# Mutating a nanobody against a Synergistota DUF3870 protein

The target was a DUF3870 domain-containing protein from Synergistota, possibly one domain of the full protein, and the binder was a 115-residue nanobody. All structures and outcomes below were computed, and remain predictions that no experiment has checked.

Target sequence: MSNYVKYPENSILIVGNSQTTSFNPINQQFGAFFISFILLKDSEEIIDCGVSMTLKVTERFVQEVFLGRRLVQDEEVIVSNVLTRYFGSSQKAIIAAYRDAIKKYKEVTALKKV

Starting nanobody: EVQLVESGGGLVQTGDSLRLSCAASGSIEGAIYQAWFRQAPGKQRELVARVYRGGFPLYADFAKVRFTISRDTAKQTVYLQMSSLRPEDTAVYYCAVRIGDQQYWGQGTQVTVSS

A model of the two together, with the target as the first chain:
């Protein structure tokens, strides 16, 4: 099947990165984890997303947690779903990448007020 | 140009099931989602369910338990399986498809649930 998707002009891409805060130099930056979100700018709706370094089934599950949710407003539900339903080594990385995306989105929207 | 045609509406009794279909003419390749909305008399149109590309569904709270959205990508058709229907589900049901900046709408199909 074609991977083609036509996104609305009012959509934006936000990439949330999970960077280890580990002070162990050997583990630093290996296999950086990130989640790409395509958002409708005004409603915060997540209309598409992609997850790095996951098996297909795992990526689909994580996408289902996010798709259709509002990036900022639905944080509690999203984090709860990850904590209670995702039992893998990337659990904390998913939450960290997601929260990084929230931070970046808030920065982008604060700049528009200027 | 995309045209959407809904079918499967009708008069049913409380507790019945009904399956709505929406077939697209013209290509909907690249669609962000296909969706069902409904509008009861005197009320605002409201989302019932969406299915995003890749098959990921989203439901309004009232629909989560009783309704299932699905699709046949080869036929460019989206379905709404409604079960345990109630009089408050009485509405015109509209199909929608979002491609880029455009949201295409069908003409609607009436669903009437009698007690």
């Amino acid at each position: 099947m074609s991977n083609y998707v036509k996104y609305p002009e009012n959509s934006i891409l936000i990439v949330g990165n999970s960077q280890t805060t580990s002070f162990n130099p050997i583990n630093q930056q290996f296999g950086a984890f990130f989640i790409s979100f395509i958002l409708l700018k005004d409603s915060e709706e997540i209309i598409d997303c992609g997850v790095s370094m996951t098996l297909k089934v795992t990526e689909r599950f994580v996408q289902e947690v996010f798709l259709g949710r509002r990036l900022v407003q639905d944080e509690e539900v999203i984090v709860s779903n990850v904590l209670t339903r995702y039992f893998g080594s990337s659990q904390k990385a998913i939450i960290a990448a997601y929260r990084d995306a929230i931070k970046k989105y808030k920065e982008v929207t604060a700049l528009k007020k200027v | 140009e995309v045209q959407l045609v809904e079918s499967g509406g009708g008069l049913v009794q409380t507790g019945d099931s009904l399956r709505l279909s929406c077939a697209a003419s013209g290509s909907i390749e690249g669609a962000i989602y296909q969706a069902w909305f409904r509008q009861a008399p005197g009320k605002q149109r409201e989302l019932v369910a969406r299915v995003y590309r890749g098959g990921f569904p989203l439901y309004a709270d009232f629909a989560k338990v009783r309704f299932t959205i699905s699709r046949d990508t080869a036929k460019q058709t989206v379905y709404l399986q409604m079960s345990s229907l109630r009089p408050e589900d009485t509405a015109v049901y509209y199909c929608a498809v979002r491609i880029g900046d455009q949201q295409y709408w069908g003409q609607g199909t009436q669903v009437t649930v009698s007690s």

Residues are numbered sequentially along each chain, without an antibody numbering scheme. In the starting design, CDR1 and CDR3 met the target's N-terminal loop. Binder G30 and G100 each formed a backbone hydrogen bond with target K6, while binder I32, R98, I99 and D101 lay against the stretch from K6 to E9.

CDR2 covered a neighbouring strand and helix. On the strand, binder R50 and Y52 engaged target E45, binder Y52 and I32 touched I47, and binder R53 formed a salt bridge with D48. Binder F56 rested against the helix and the loop that follows it.

## 1. R50->Y

The first mutant changed binder R50, which formed a salt bridge with target E45. Predicted binding was weaker, and the starting design was kept.

The mutant could not be placed reliably on the target. Tyrosine can donate a hydrogen bond but has no positive charge, so the likely cost was the loss of the charge pairing with E45.

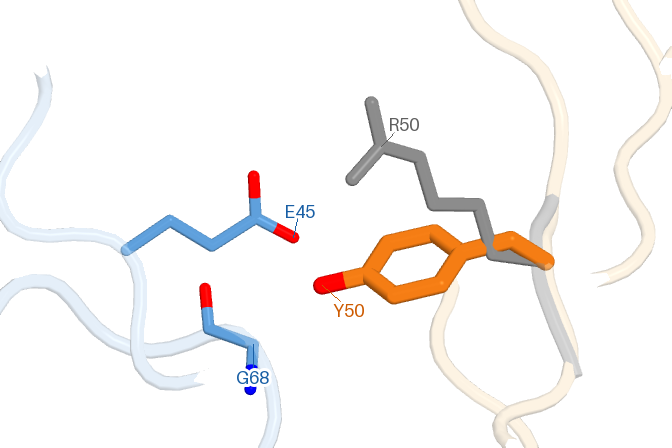
R50->Y near target E45 and G68, overlaid on the earlier pose, with the old side chain gray, the new one orange and target residues blue. Each close-up shows one of several predicted models, with close polar atoms joined by dashes; some don't hold up in repeat predictions, and the text doesn't count them.

## 2. F56->L + L58->H

Binder F56 lay against target R60, Q63, E64 and L67, whereas binder L58 only grazed G68. With both replaced, predicted affinity rose, and this mutant became the best design so far.

L56 kept the same neighbours as the phenylalanine. H58 formed a hydrogen bond to the backbone of target L67 and made contact with L67, G68 and R69. Binder P57 also settled against E64. An unfavourable approach of binder D101 to target E9 disappeared, although another arose between binder K64 and target R69. Histidine offers a polar ring where leucine had no hydrogen-bonding group, which plausibly helped, but the two mutations were not separated here.

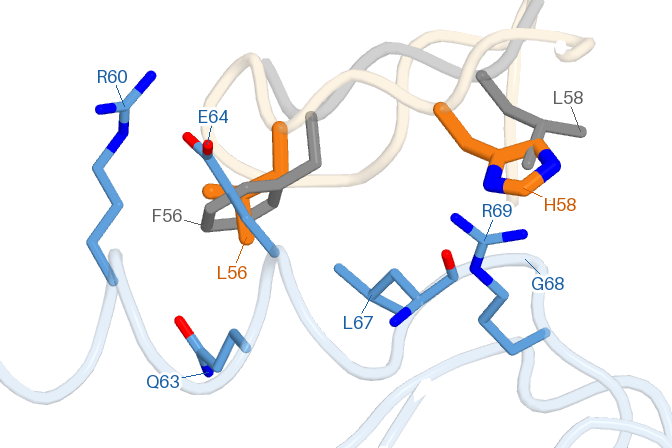
F56->L + L58->H with target R60, Q63, E64 and L67 to R69.

## 3. Y52->F

Binder Y52 hydrogen-bonded to target E45 and rested against I47, L67 and G68. Removing its hydroxyl left computed binding about the same, so tyrosine was retained.

F52 kept the packing but lost the bond to E45. Binder H58 also lost its hydrogen bond and its contact with target R69, while binder K64 no longer sat close to that like charge. The hydroxyl therefore appeared dispensable when the ring remained, although relief of the repulsion may have offset some loss.

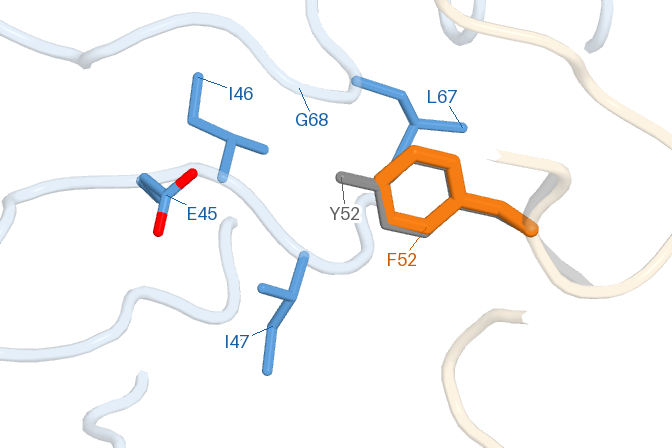
Y52->F with target E45, I47, L67 and G68.

## 4. Y52->I + P57->Y + G100->M

This mutant altered binder Y52, against target E45, I47, L67 and G68; P57, against E64; and G100, whose backbone bonded to K6. Predicted binding was far weaker, and the mutations were discarded.

No dependable complex emerged. Isoleucine lacks the flat ring of tyrosine, and replacing proline or glycine changes the shapes a loop prefers. Any of the three could have been responsible.

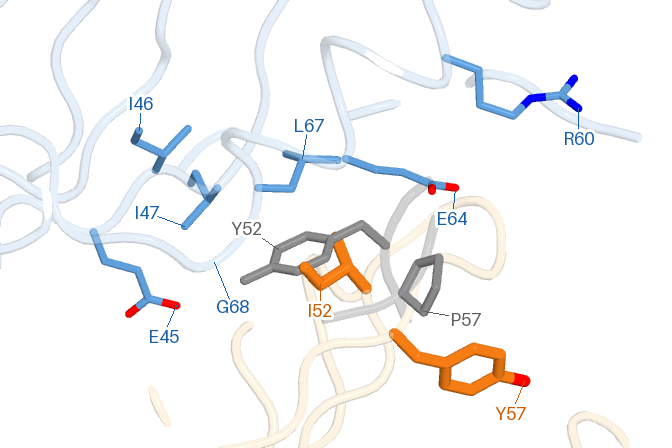
Y52->I + P57->Y with target E45, I47, R60, E64, L67 and G68.

## 5. E29->D + Q34->M + L56->F

Binder E29 brushed target S2, Q34 had no consistent partner, and L56 touched R60, Q63, E64 and L67. Computed binding went down, leaving mutant 2 as the best design so far.

D29 sat more closely against S2, M34 stayed out of steady contact, and F56 met the same residues as the leucine. However, binder I32 lost its contact with target V5, and binder P57 its contact with E64. The latter contact had appeared when leucine was introduced, suggesting that the larger ring holds this part of CDR2 slightly off the helix. The other two mutations may also have contributed.

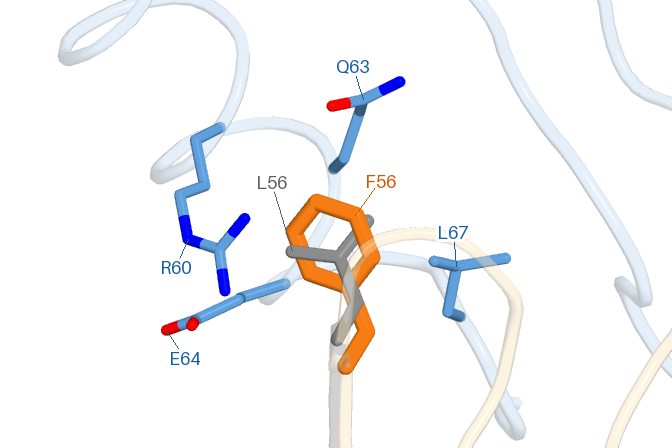
L56->F with target R60, Q63, E64 and L67.

## 6. I32->F + R98->Y

Binder I32 sat among target V5, P8 and I47, and binder R98 lightly touched P8 and L40. Predicted affinity fell sharply with the two aromatic replacements, and neither was kept.

The position of this mutant on the target was uncertain. Position 32 lies between the target's N-terminal loop and its strand, where a phenyl ring may be too bulky, although an effect of Y98 could not be excluded.

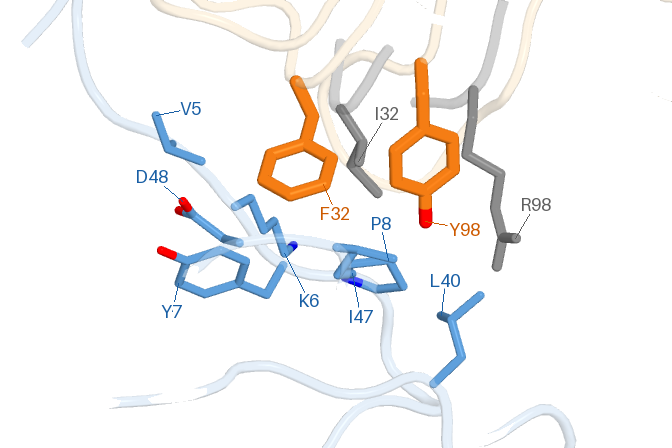
I32->F + R98->Y with target V5, P8, L40 and I47.

## 7. E29->D + L56->F + P57->A

Binder E29 was marginally in contact with target S2, L56 lay along the helix and L67, and P57 touched E64. The mutant was predicted to bind much more weakly and was set aside.

It gave no trustworthy pose. Mutant 5 had shared D29 and F56, yet held a pose and lost less. The comparison points to the removal of P57, whose ring may steady CDR2, although the mutants also differed at position 34.

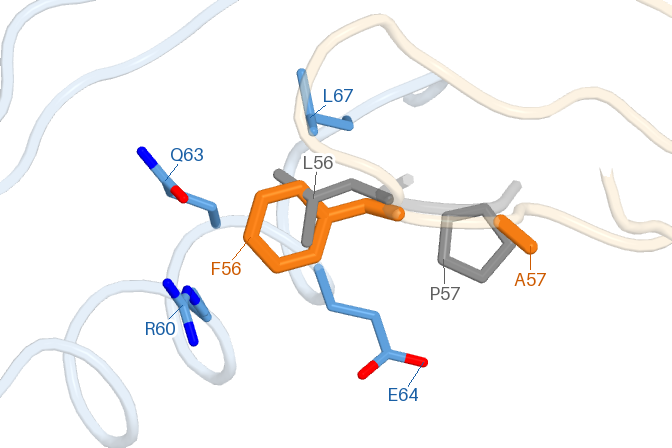
L56->F + P57->A with target R60, Q63, E64 and L67.

## 8. I32->W + Y52->F + P57->Y

The residues replaced were binder I32, beside target V5, P8 and I47; Y52, beside E45, I47, L67 and G68; and P57, beside E64. A large fall in predicted affinity followed, and the best design so far was unchanged.

The complex could not be modelled with confidence. Because Y52->F alone had been neutral, crowding by W32 or the replacement of P57 was the likelier cause.

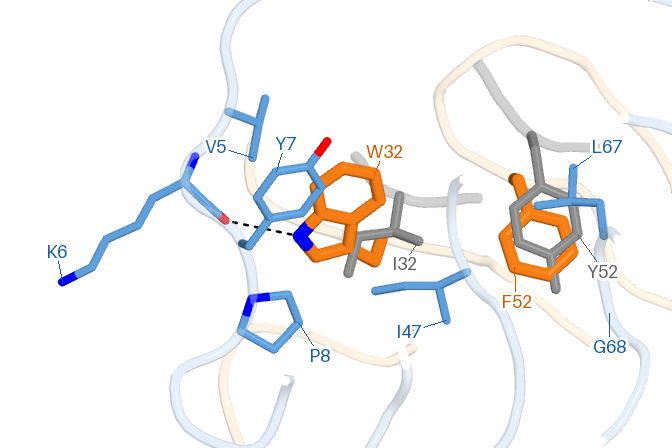
I32->W + Y52->F with target V5, P8, I47, L67 and G68.

## 9. G30->S + G100->L

Binder G30 and G100 each made a backbone hydrogen bond with target K6. Computed binding dropped steeply when both were replaced, so the glycines stayed.

No reliable binding arrangement was found. Backbone bonds do not directly involve side chains, but they require a close approach and a suitable loop shape. A side chain at either position could have interfered, and this mutant did not show which.

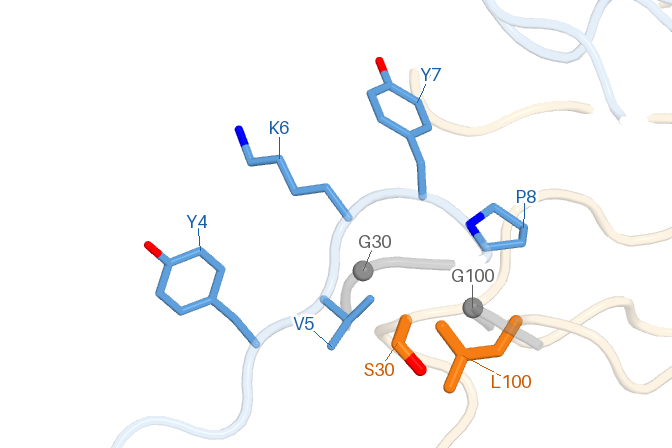
G30->S + G100->L with target Y4 to P8.

## 10. I32->V

Binder I32, in contact with target V5, P8 and I47, was shortened by one carbon. Predicted binding was stronger, and V32 was carried forward.

Valine still touched V5 and I47 but no longer reached P8, so added contacts did not explain the gain. A smaller branched side chain may fit this space with less strain, which would agree with the poor predictions for the mutants carrying F32 or W32.

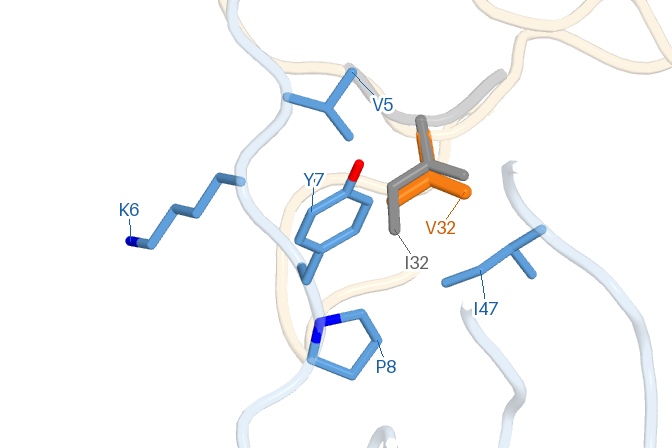
I32->V with target V5, P8 and I47.

## 11. G30->L + R50->K + Q103->E

Binder G30 bonded to the backbone of target K6, R50 paired with E45, and Q103 had no lasting target contact. Computed binding went up, and all three mutations joined the best design so far.

L30 preserved the backbone bond and added contact with target Y4, an aromatic surface that suits a hydrophobic side chain. K50 maintained the salt bridge, consistent with a need for positive charge there, and E103 made no steady contact. Binder R98 moved from target L40 toward P8.

The Y4 contact was a plausible source of the gain, but no mutant isolated it. Position 30 could evidently accept a side chain, which made G100->L the stronger suspect in mutant 9.

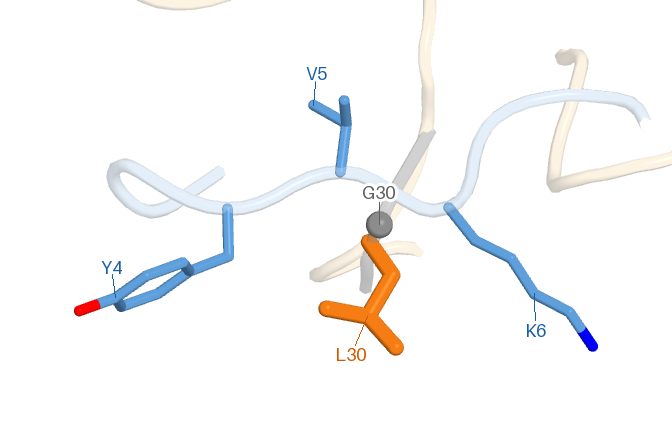
G30->L with target Y4, V5 and K6.

## 12. Y52->V + L56->R + G100->R

Binder Y52 spanned target E45, I47, L67 and G68, L56 lay against the helix and L67, and G100 bonded to K6. Predicted affinity fell a long way, and mutant 11 remained the reference.

The mutant had no well-defined pose. Valine would cover less surface than tyrosine, and the new arginines would lie near target R60 and K6, both positively charged. These possible costs could not be told apart.

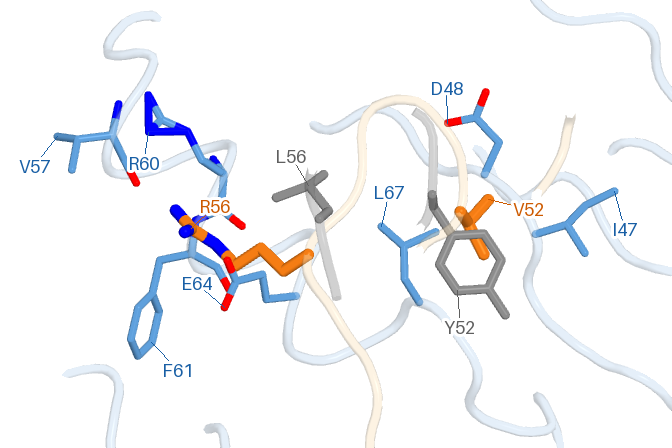
Y52->V + L56->R, overlaid on the earlier pose, with target I47, R60, E64 and L67.

## 13. L56->E + P57->Y

Binder L56 contacted target R60, Q63, E64 and L67, and the adjacent P57 contacted E64. Predicted binding became much weaker, and the pair was not adopted.

Its placement on the target was unresolved. Glutamate might pair with R60, but it would also bring a negative charge near E64 and the nonpolar L67. Losing the proline may have added to the damage.

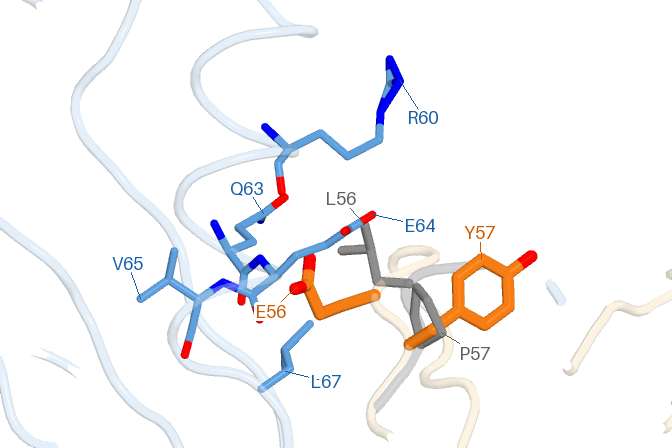
L56->E + P57->Y, overlaid on the earlier pose, with target R60, Q63, E64 and L67.

## 14. E29->Y + Y52->Q + R53->G

Binder E29 skimmed target M1, S2 and Y4. Binder Y52 bonded to E45 and covered I47, L67 and G68, while R53 touched V5 and formed a salt bridge with D48. Computed binding went down markedly, and nothing was carried forward.

No convincing pose was obtained. Glycine cannot replace the salt bridge, and glutamine is a poor substitute for a ring on a nonpolar surface. The mutant probably weakened neighbouring anchors on the strand together.

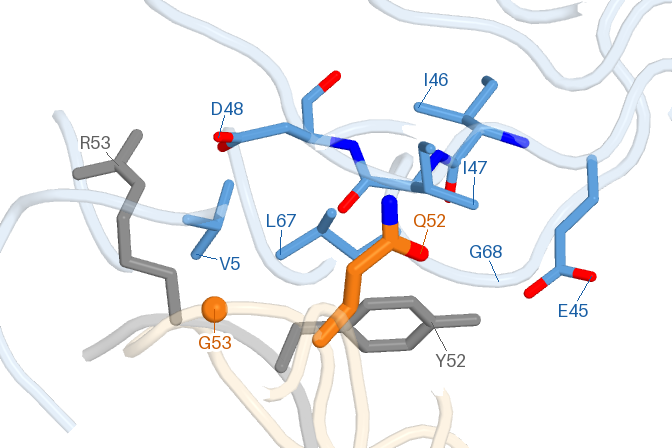
Y52->Q + R53->G, overlaid on the earlier pose, with target V5, E45, I47, D48 and L67.

## 15. L30->D + Y52->T + R98->N

Binder L30 touched target Y4 and bonded to the K6 backbone, Y52 occupied its site by E45 and I47, and R98 rested on P8. The result was far lower predicted affinity, so the original three residues were kept.

The modelled complex was too uncertain to interpret. Each mutation put a small polar side chain where a larger one had lain against the target, so a general loss of packing was a reasonable explanation.

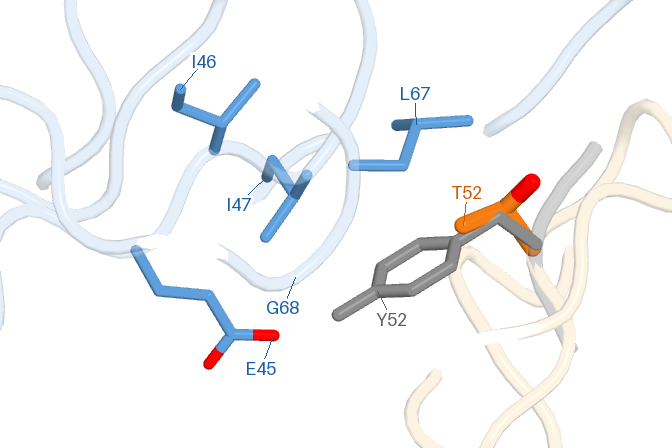
Y52->T, overlaid on the earlier pose, with target E45, I47, L67 and G68.

## 16. L56->Q + G100->F + D101->Y

Binder L56 sat against the helix and target L67, G100 bonded to K6, and D101 touched E9 and hydrogen-bonded to its backbone. Predicted binding was substantially weaker, and the mutant was dropped.

It did not settle into a reliable pose. Two adjacent rings in CDR3 may have obstructed the approach to the N-terminal loop, while glutamine made position 56 more polar.

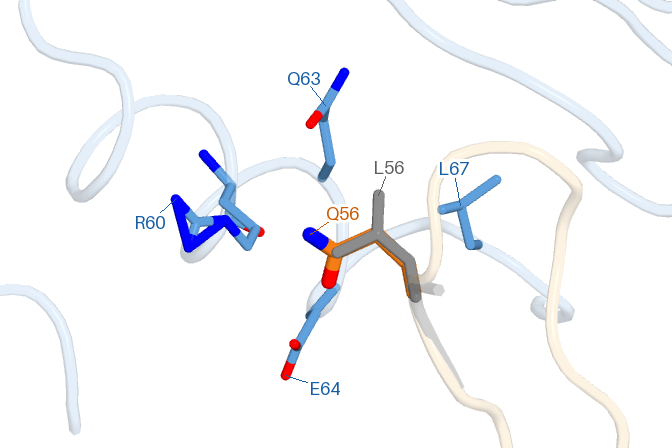
L56->Q, overlaid on the earlier pose, with target R60, Q63, E64 and L67.

## 17. L30->M + P57->Y

Binder L30 lay against target Y4 and bonded to the K6 backbone, and P57 lay against E64. Computed binding fell greatly, and the best design so far stood.

M30 kept the backbone bond but rested against K6 instead of Y4, and Y57 hardly reached E64. The salt bridge from binder R53 to target D48 was also lost. Every mutant carrying Y57 had fared badly, which suggested that the proline supports the shape of CDR2, although it was never replaced alone.

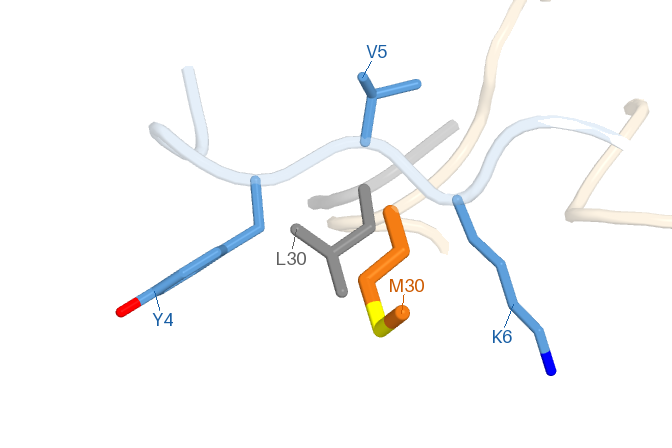
L30->M with target Y4, V5 and K6.

## 18. Y52->D + D101->R

Binder Y52 bonded to target E45 and contacted I47, L67 and G68, while D101 bonded to the backbone of E9. Predicted affinity fell heavily, and both mutations were rejected.

No credible pose was produced. Aspartate at position 52 would remove the ring and put a negative charge near E45. Arginine at 101 might have complemented the E9 side chain, but was unlikely to reproduce the backbone bond made by aspartate.

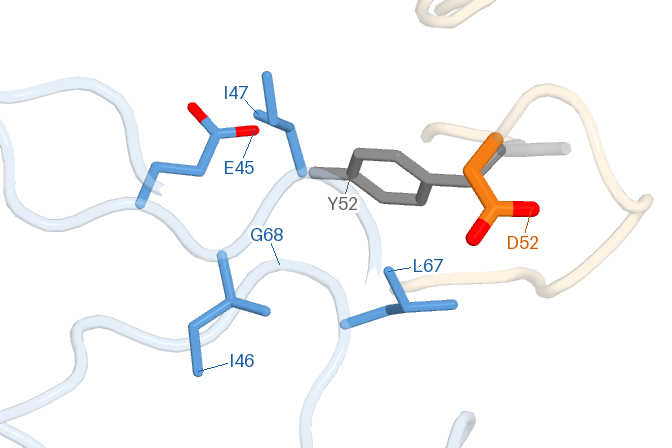
Y52->D, overlaid on the earlier pose, with target E45, I47, L67 and G68.

## The final design

The best design overall was mutant 11, carrying G30->L + I32->V + R50->K + F56->L + L58->H + Q103->E. Its predicted binding was far stronger than that of the starting nanobody, and its interface was modelled with moderate confidence.

Final nanobody: EVQLVESGGGLVQTGDSLRLSCAASGSIELAVYQAWFRQAPGKQRELVAKVYRGGLPHYADFAKVRFTISRDTAKQTVYLQMSSLRPEDTAVYYCAVRIGDQEYWGQGTQVTVSS

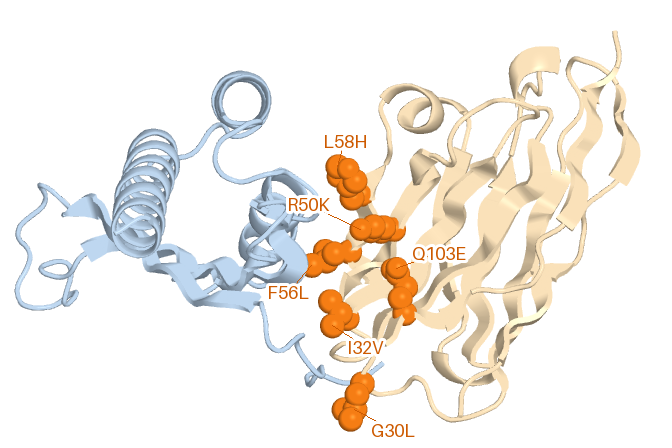
The final complex, with the target pale blue, the binder pale orange and the side chains that differ from the start as orange spheres.

## What the predictions favor against this target

At the target's strand, the predictions favored positive charges opposite E45 and D48, supplied by binder K50 and R53, and an aromatic ring at binder position 52 over I47, L67 and G68. Tyrosine and phenylalanine served about equally there. Along the helix and following loop, the preferred combination was a compact hydrophobic L56, a retained P57, and H58 bonding to the backbone of target L67.

At the N-terminal loop, the preferred design bonded to the backbone of target K6 through binder positions 30 and 100. It placed leucine at 30 against target Y4, a small valine at 32 against Y7 and I47, and aspartate at 101 against the backbone of E9, with glycine retained at 100.

The predictions argued against exchanging the charge at position 50 for tyrosine. They also disfavored large rings at 32, non-aromatic residues at 52, polar or charged residues at 56, and replacement of P57 or G100, although these changes were only ever tested in combination with others.